# Shaping an antibody against a DnaD domain-containing protein

An aspartate sits on a helix of the target, one turn from an arginine, so an approaching antibody meets opposite charges side by side. The target is a bacterial DnaD domain-containing protein, possibly just one domain of it, and the binder is an antibody Fv.

Target sequence: MFFSVEFICSVGIPLSEIAITELGEFCNTFGSELIIEAVNRAIDENAPKWRYIRSILVSWEKKRVKTINDVAALDSQFEISK

Starting design: VH: DVQLQESGPSLVKPSQTLSLTCSVTGDPKKVKMLSWIRKFPGNRLEYMGFVTINGNPLYNPSLKSRISITRDTSKNQYYLDLNSVTTEDTATYYCANRSLEYWGQGTLVTVSA VL: DIVLTQSPATLSVTPGNSVSLSCRASQSVFYRLHWYQQKSHESPRLLIKYASIRESGIPSRFSGSGSGTDFTLSINSVETEDFGMYFCQQSFNFPLTFGGGTKLEIK

This is the structural model for those sequences.
């Protein structure tokens, strides 16, 4: 959790008290590595803001993502459809 | 398309500040974060840091208090300042976008008395 | 910092032969490992992004594989224009870091 908050703040993404609480809950669900990856994706898409990060995490929760390999499998489908 | 170009002096004396400009043309809206990278003699590459469109920088800890990366949105320009240079700062300096997909041509800066 | 170790440091090859270049990370970078080519007096050129995705305009003889800590860039049937330096780069954690490079040269 602390690494994820530190990383998000280091790239200049503001976090409200509510966002920090939600981030904590997502960290419990996913662990820090997947949270870091969600932040990386927001940066990749030039949308470095909590709402965008949150939308990625919610989507992964719905798709029952548990590991980075699950994310990699989703990426393979997405890249093919591009 | 996006074009990046570095400009600035090619020779800087020790203890001075190295100052470079990166100009962004083509489609400057595609550059939301601008990075500086340098290549030392001997082919070692070092990521120096970036600045976001909001002006928030993040610097490689190896450069800490010596580095400043800033921007001027009205000119589509980004700036690198490296203070208190030594001969060990001699390198080719590149600007690039955050994903390091688009690179400038590079500018060699020599630090010599 | 995440250290990327490239091997071999120099690779001599006759055009037409195939080669593999190695990049090993000191800790997992998942699939956030990218490959660049740099020829003399030129800027780095992105070849492969995210371990295995070829950048637009890159010839199909270039391919990437691996995940986690062990990554490979493969060049099938090396052409004379392929000689130069090759670097791996990780984008999982800050600061972004590069490998030390592999020089591909004519045998």
């Amino acid at each position: 959790m602390f690494f994820s908050v530190e990383f998000i703040c280091s790239v200049g993404i503001p976090l409200s008290e509510i966002a920090i609480t939600e981030l904590g809950e997502f960290c419990n669900t996913f662990g820090s590595e997947l949270i870091i990856e969600a932040v990386n994706r927001a940066i990749d898409e030039n949308a470095p803001k909590w709402r965008y990060i949150r939308s990625i995490l919610v989507s992964w929760e719905k798709k029952r993502v548990k590991t980075i390999n699950d994310v990699a499998a989703l990426d393979s489908q997405f890249e093919i459809s591009k | 398309d996006v074009q990046l170009q570095e400009s600035g002096p090619s020779l800087v004396k020790p203890s001075q500040t190295l100052s470079l400009t990166c100009s962004v043309t083509g489609d400057p809206k595609k550059v939301k974060m601008l990075s500086w990278i340098r290549k030392f003699p001997g082919n070692r590459l070092e990521y120096m840091g970036f600045v976001t469109i909001n002006g928030n920088p993040l610097y490689n800890p190896s450069l800490k208090s010596r580095i400043s990366i800033t921007r001027d949105t009205s000119k589509n320009q980004y700036y690198l300042d490296l203070n208190s240079v030594t001969t060990e700062d001699t390198a080719t300096y590149y600007c690039a976008n955050r994903s390091l997909e688009y690179w400038g041509q590079g500018t060699l800066v020599t630090v010599s008395a | 910092d995440i250290v990327l170790t490239q091997s071999p440091a120099t690779l001599s090859v006759t055009p037409g032969n195939s080669v593999s270049l190695s990049c090993r990370a000191s800790q997992s970078v998942f699939y956030r490992l990218h490959w660049y080519q740099q020829k003399s007096h030129e800027s780095p050129r992105l070849l492969i992004k995210y371990a295995s995705i070829r950048e637009s305009g890159i010839p199909s003889r270039f391919s990437g594989s691996g995940s986690g800590t062990d990554f490979t860039l493969s060049i099938n049937s090396v052409e004379t224009e392929d000689f130069g330096m090759y670097f791996c780069q990780q984008s999982f954690n800050f600061p972004l870091t590069f490998g030390g490079g592999t020089k591909l040269e004519i045998k």

Every structure and outcome here is computed, and none has been tested by experiment. Binder residues are labelled heavy or light and numbered sequentially along each chain. Each variant is built on and compared with the template, the best design so far.

## Variant 1

What follows from heavy K32P + heavy P57T + light F30G, in CDR-H1, CDR-H2 and CDR-L1?

Prediction: The variant is predicted to bind worse. In the template, light F30 rests against target I68, while heavy K32 and P57 only graze target N46 and S10. The variant cannot be placed reliably. Moving prolines and adding glycine may alter the loops' shapes, but no single edit can be blamed.

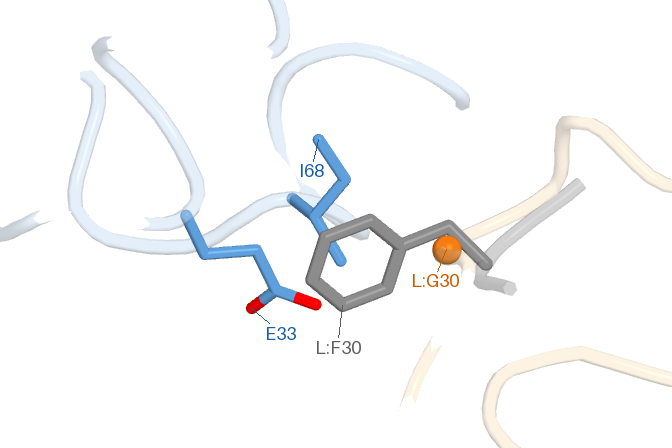
Light F30G near target E33 and I68, with the old side chain gray, the new one orange and target residues blue. Each close-up shows one of several predicted models, with close polar atoms joined by dashes; the discussion ignores those that don't recur across predictions.

## Variant 2

How does heavy K32E + light F30Y fare?

Prediction: The pair is predicted to be damaging. It reverses the charge beside target N46 and adds a hydroxyl to the ring that meets target I68. With no dependable model of the complex, the cause stays open.

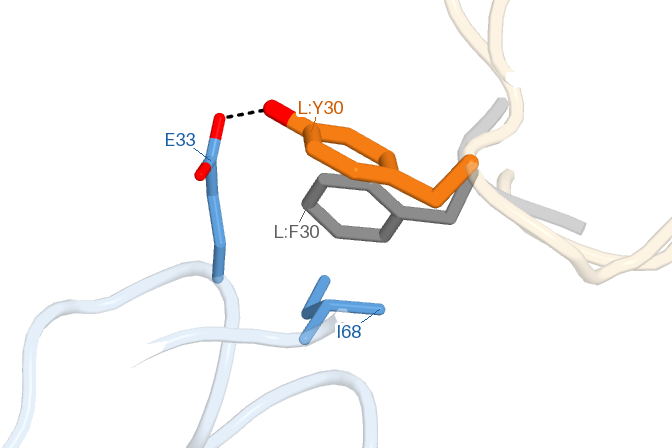
Light F30Y with target E33 and I68.

## Variant 3

What happens with two alanines, heavy T52A + light F30A, in CDR-H2 and CDR-L1?

Prediction: This design is predicted to bind worse. Heavy T52, which brushes target V11, loses its hydroxyl and a methyl group, and light F30 loses the ring that meets target I68. The resulting binding mode is uncertain.

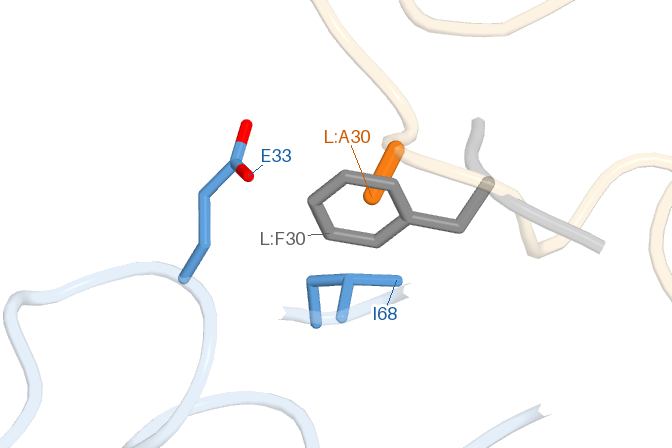
Light F30A beside target E33 and I68.

## Variant 4

What comes of heavy N56G + light Y50S + light F92I, in CDR-H2, CDR-L2 and CDR-L3?

Prediction: Together, the edits are predicted to be damaging. In the template, light Y50 hydrogen-bonds to target D44, and light F92 lies against target I36 while bonding to target N40 through the backbone. Heavy N56 skims target G12. Serine probably cannot match tyrosine's reach, though no trustworthy structure shows this.

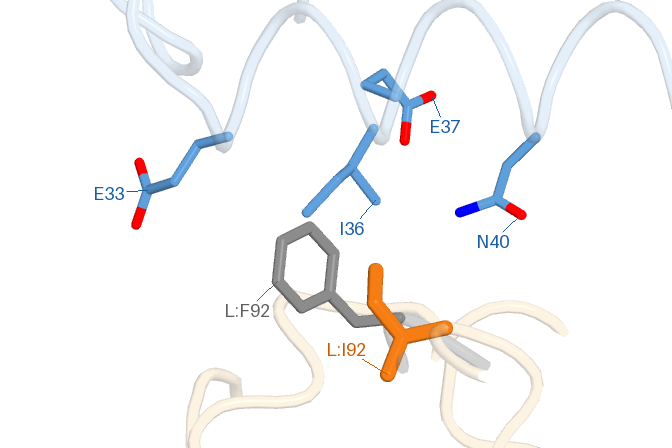
Light F92I with target E33, I36, E37 and N40.

## Variant 5

What about light F30N + light I53K + light F92S, one edit in each light-chain CDR?

Prediction: The variant is predicted to bind worse, and its placement is unresolved. Small polar side chains replace the rings that meet target I68 and I36, which may cost hydrophobic contact. Lysine could in principle pair with target E79, which light I53 grazes, but any such benefit falls short.

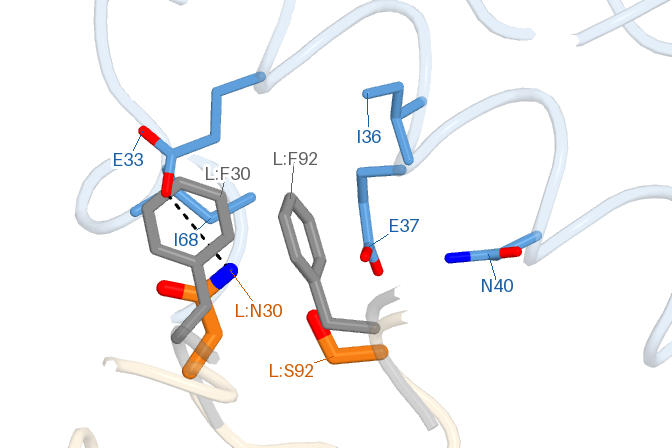
Light F30N and F92S among target E33, I36, E37, N40 and I68.

## Variant 6

How does heavy R98N + light Y31K + light F92Y, in CDR-H3, CDR-L1 and CDR-L3, compare?

Prediction: The combination is predicted to be damaging. Light Y31 hydrogen-bonds to target R41 and D75 and touches target A72, so lysine there may put a positive charge near the target's arginine. Heavy R98 has only faint contact with target I43, and light F92 keeps a ring for target I36. The new contacts cannot be read reliably.

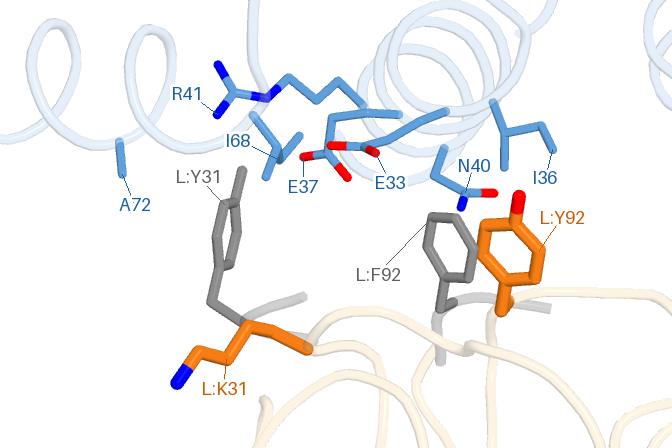
Light F92Y and Y31K with target E33, I36, E37, N40, R41, I68 and A72.

## Variant 7

What is the effect of heavy N56L + light R32K, in CDR-H2 and CDR-L1?

Prediction: The design is predicted to bind worse, with no settled binding mode. Light R32 forms salt bridges with target E37 and D44, despite lying near target R41. Lysine keeps the charge but lacks the broad guanidinium group that may let arginine span both acids. Leucine near target G12 could also be responsible.

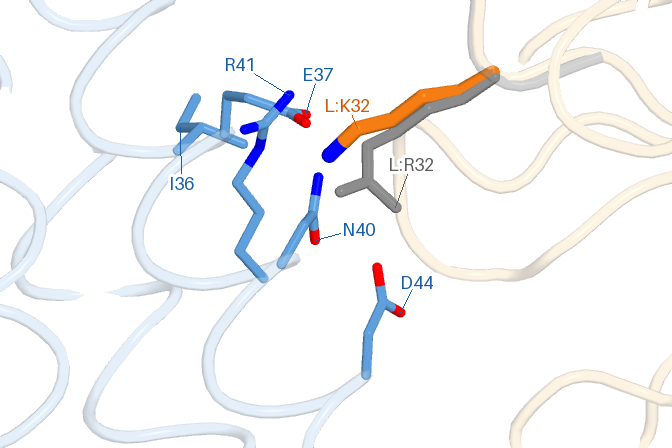
Light R32K, with the variant laid onto the earlier design's pose, near target I36, E37, N40, R41 and D44.

## Variant 8

What does light Y31T + light F92Y do?

Prediction: These edits are predicted to be damaging. Threonine keeps a hydroxyl but holds it much nearer the backbone than light Y31, which reaches target R41 and D75. Tyrosine adds polarity to the ring beside target I36. The complex is too uncertain to separate their effects on this template.

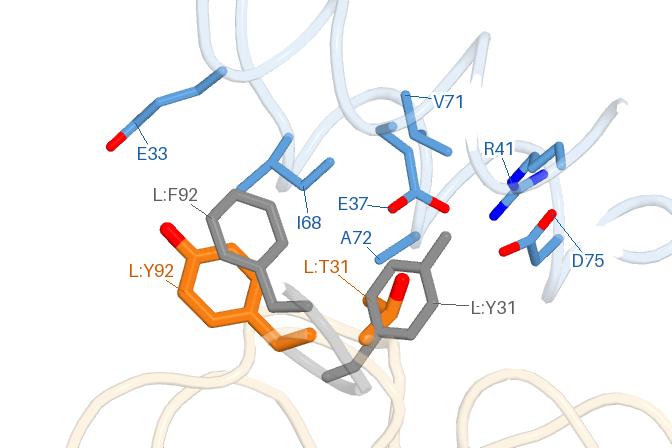
Light Y31T and F92Y with target E33, E37, R41, I68, V71, A72 and D75.

## Variant 9

What follows from heavy M33Y + light Y50M, in CDR-H1 and CDR-L2?

Prediction: The variant is predicted to bind better and becomes the template. Heavy M33 lay against target I43; the tyrosine presses on target V11 and hydrogen-bonds to its backbone. Light M50 gives up the hydrogen bond to target D44 and only brushes it. Heavy Y33, offering both a nonpolar face and a hydroxyl, is the likelier source of the gain, though it is not tested alone.

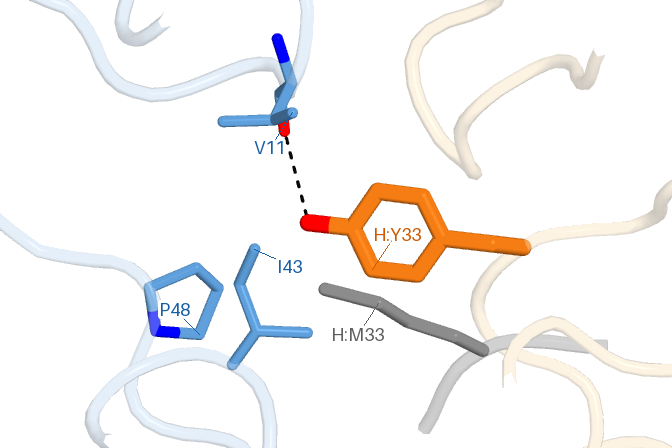
Heavy M33Y with target V11, I43 and P48.

## Variant 10

How does heavy K29D + heavy I53Y, in CDR-H1 and CDR-H2, fare?

Prediction: The pair is predicted to be tolerated, with no clear gain, so the template stays. Heavy position 29 has no lasting target contact with either charge. At heavy 53, tyrosine reaches target P48 where isoleucine had no steady partner. Aromatic rings often suit proline, but an added contact need not improve a design.

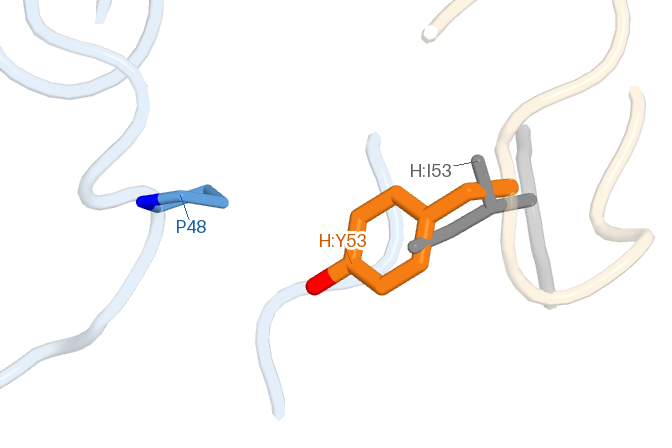
Heavy I53Y beside target P48.

## Variant 11

What happens with heavy K30S + light M50Y + light F92Y, in CDR-H1, CDR-L2 and CDR-L3?

Prediction: The design is predicted to bind worse. Heavy K30 has no steady partner, and light M50Y restores the starting residue near target D44. Light F92 now lies against target E33, I36 and E37, where an extra hydroxyl might fit poorly. That is only an inference, since the variant has no reliable placement.

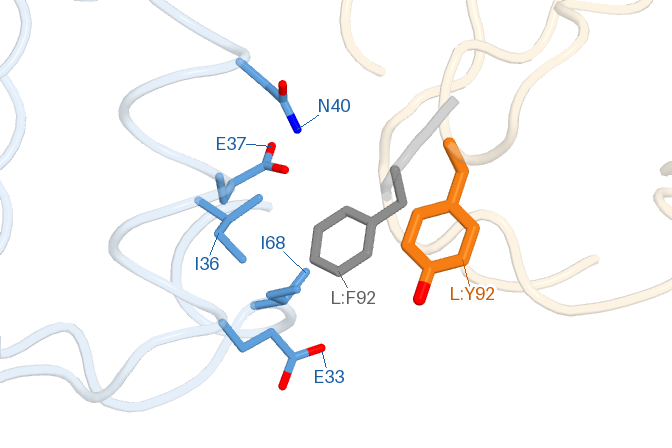
Light F92Y with target E33, I36, E37, N40 and I68.

## Variant 12

What about heavy K30S + heavy I53Y?

Prediction: The variant is predicted to bind about as well as the template, which is kept. Neither position holds a lasting target contact before or after. The tyrosine's contact with target P48 in variant 10 does not recur, so it looks incidental.

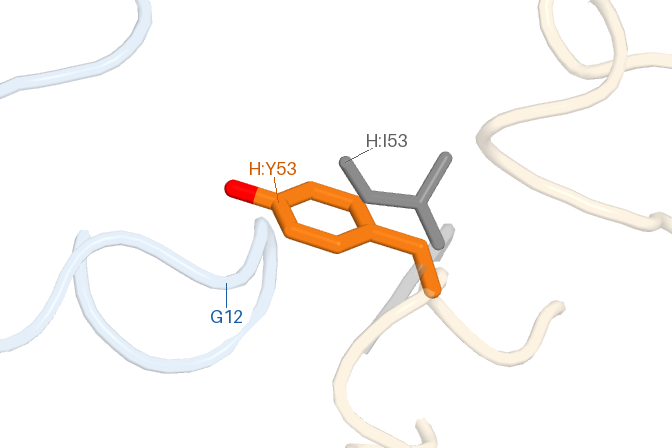
Heavy I53Y near target G12.

## Variant 13

How does heavy K30S + heavy L58H + light M50Y, in CDR-H1, CDR-H2 and CDR-L2, compare?

Prediction: This set is predicted to be advantageous and is carried forward. Heavy H58 keeps leucine's contact with target S10 and adds a hydrogen bond to its backbone, something a hydrocarbon side chain cannot do. Heavy S30 gains a backbone hydrogen bond with target N46. Light Y50 lies against target R41 and hydrogen-bonds to it and target D44.

The binder also shifts. Heavy K32 and Y33 meet target P48, light Y31 bonds to target E37, and light F30 leaves target E37, V71 and A72. Variant 11 shares two of these edits, so the difference lies in adding heavy H58, keeping light F92, or both.

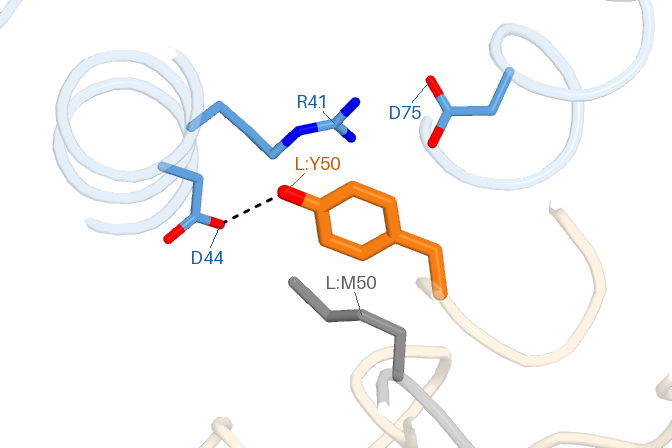
Light M50Y with target R41, D44 and D75.

## Variant 14

What comes of heavy T52S + light S52T, in CDR-H2 and CDR-L2?

Prediction: The variant is predicted to bind better and takes over as template. Heavy S52 touches target V11 as threonine did, while light position 52 stays out of contact. Nearby, heavy I53 now meets target G12, and heavy N56 hydrogen-bonds to the backbone of target S10. Removing a methyl group may let CDR-H2 settle closer, though the edits are not separated.

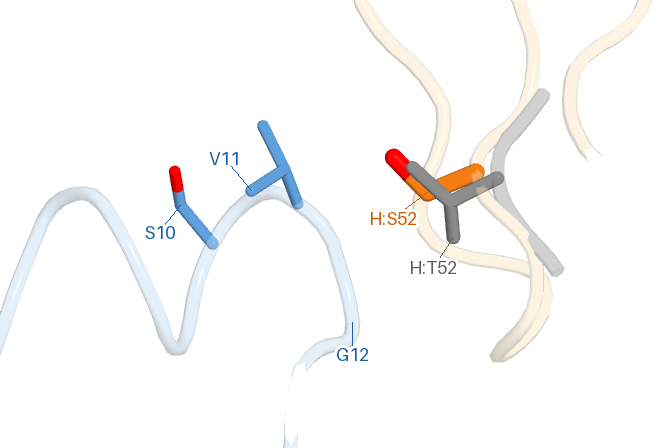
Heavy T52S with target S10, V11 and G12.

## Variant 15

What is the effect of heavy S30T + light L96Y, in CDR-H1 and CDR-L3?

Prediction: The pair is predicted to be advantageous and joins the template. The edited residues' contacts do not explain why: heavy T30 loses the backbone hydrogen bond with target N46, and light position 96 has no steady target contact either way. Heavy R98, however, gains a hydrogen bond to target N40 and a salt bridge with target D44. The larger light Y96 may help position CDR-H3 indirectly.

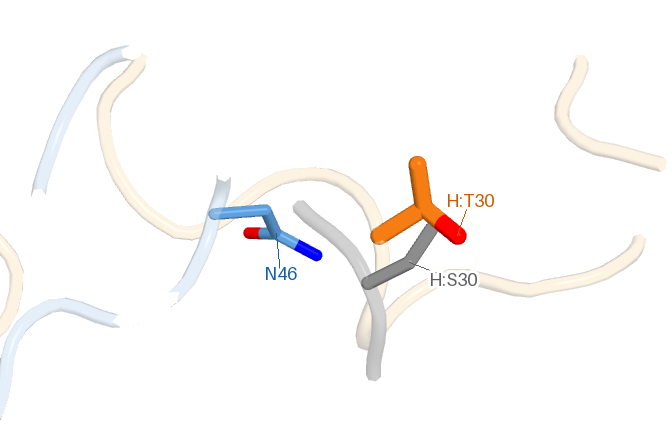
Heavy S30T beside target N46.

## Variant 16

What does heavy L34W + light F92Y, in CDR-H1 and CDR-L3, do?

Prediction: The edits are predicted to be tolerated but bring no gain, and neither is kept. Light position 92 trades contact with target I68 for a hydrogen bond to target E33, plausibly an even exchange. Its changed surroundings may explain why tyrosine now does no evident harm. Heavy position 34 remains off the target, and heavy K32 loses its packing against target N46.

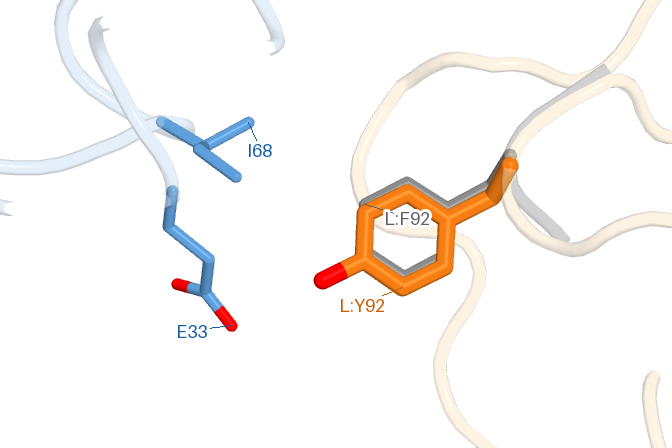
Light F92Y with target E33 and I68.

## Variant 17

What follows from light F30G + light F92Y?

Prediction: The design is predicted to bind much as the template does, so the template stands. Light Y92 again swaps target I68 for a hydrogen bond to target E33, and light G30 retains only a trace of contact with target I68. The ring at light 30 appears dispensable here, although every early variant that altered it fared worse.

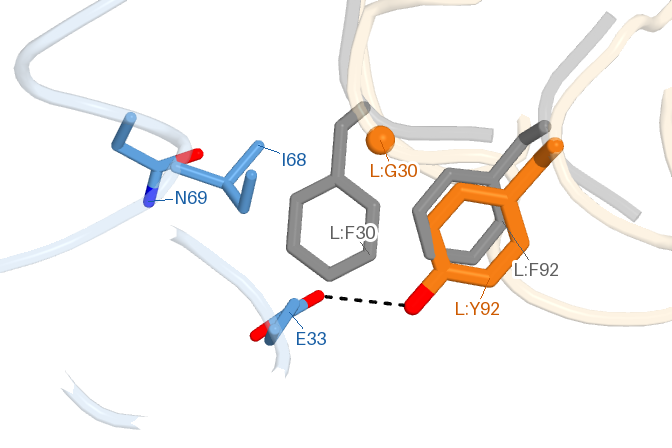
Light F30G and F92Y near target E33, I68 and N69.

## Variant 18

How does light F30G + light Y31T fare?

Prediction: The variant is predicted to bind better and becomes the template. Light G30 largely lets go of target I68. Light Y31 had bonded to target E37 and lain against it and target I68, V71 and A72; threonine keeps target A72 and hydrogen-bonds to target R41. Elsewhere, heavy S99 meets target D44, light R32 meets target N40, and light I53 meets target F78.

A slimmer CDR-L1 may let neighbouring loops approach. Both edits appeared in early variants that fared worse, so their value seems to depend on the rest of the design.

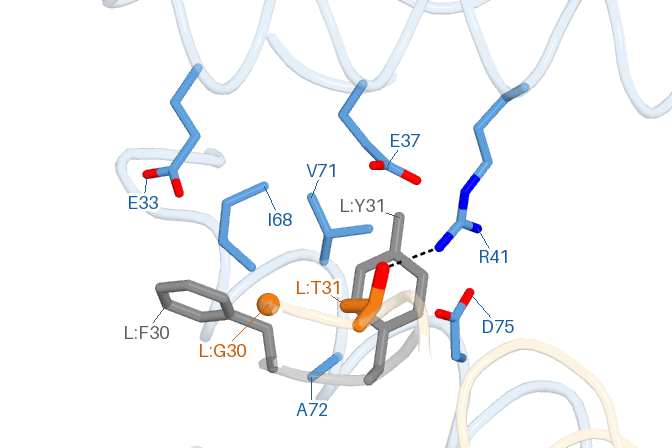
Light Y31T and F30G with target E33, E37, R41, I68, V71, A72 and D75.

## The resulting design

Variant 18 is the best overall and is predicted to bind far better than the start, with a confidently modelled interface. It carries heavy K30T + M33Y + T52S + L58H and light F30G + Y31T + S52T + L96Y.

Final design: VH: DVQLQESGPSLVKPSQTLSLTCSVTGDPKTVKYLSWIRKFPGNRLEYMGFVSINGNPHYNPSLKSRISITRDTSKNQYYLDLNSVTTEDTATYYCANRSLEYWGQGTLVTVSA VL: DIVLTQSPATLSVTPGNSVSLSCRASQSVGTRLHWYQQKSHESPRLLIKYATIRESGIPSRFSGSGSGTDFTLSINSVETEDFGMYFCQQSFNFPYTFGGGTKLEIK

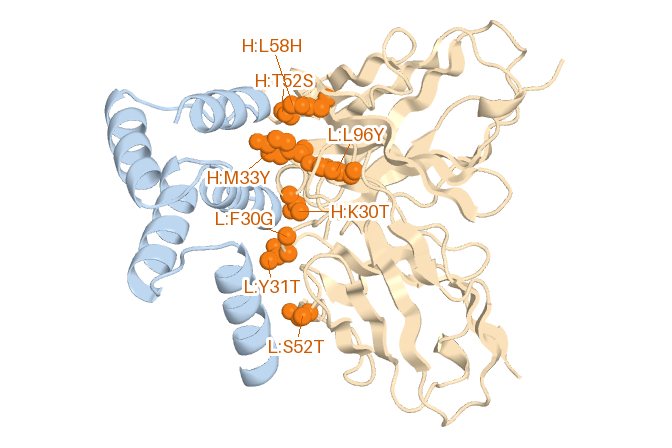
The whole final complex, with the target pale blue, the binder pale orange and side chains that differ from the start as orange spheres.

## What this target wants

The predictions favor arginines and hydroxyls around target E37, N40, R41 and D44. Light R32 bridges both acids, and heavy R98 pairs with target D44 and bonds to target N40. Light Y50 bonds to target D44, and light T31 to target R41.

Around target S10, V11 and G12, they favor side chains that can bond to exposed backbone: heavy Y33, N56 and H58, with a small serine at heavy 52. Heavy Y33 also covers target I43 and P48, beside heavy K32 at target N46. On the light-chain side, I53 supplies a nonpolar surface for target F78, and R54 a charge for target E79.

The predictions argue for caution in replacing light R32, and against small polar or aliphatic residues at light F92, though these were tried only alongside other edits. Tyrosine at light 92 or heavy 53 brings no predicted gain. Compact residues at light 30 and 31 are favored only in the later template, once the heavy chain has gained its hydrogen bonds to the target's backbone.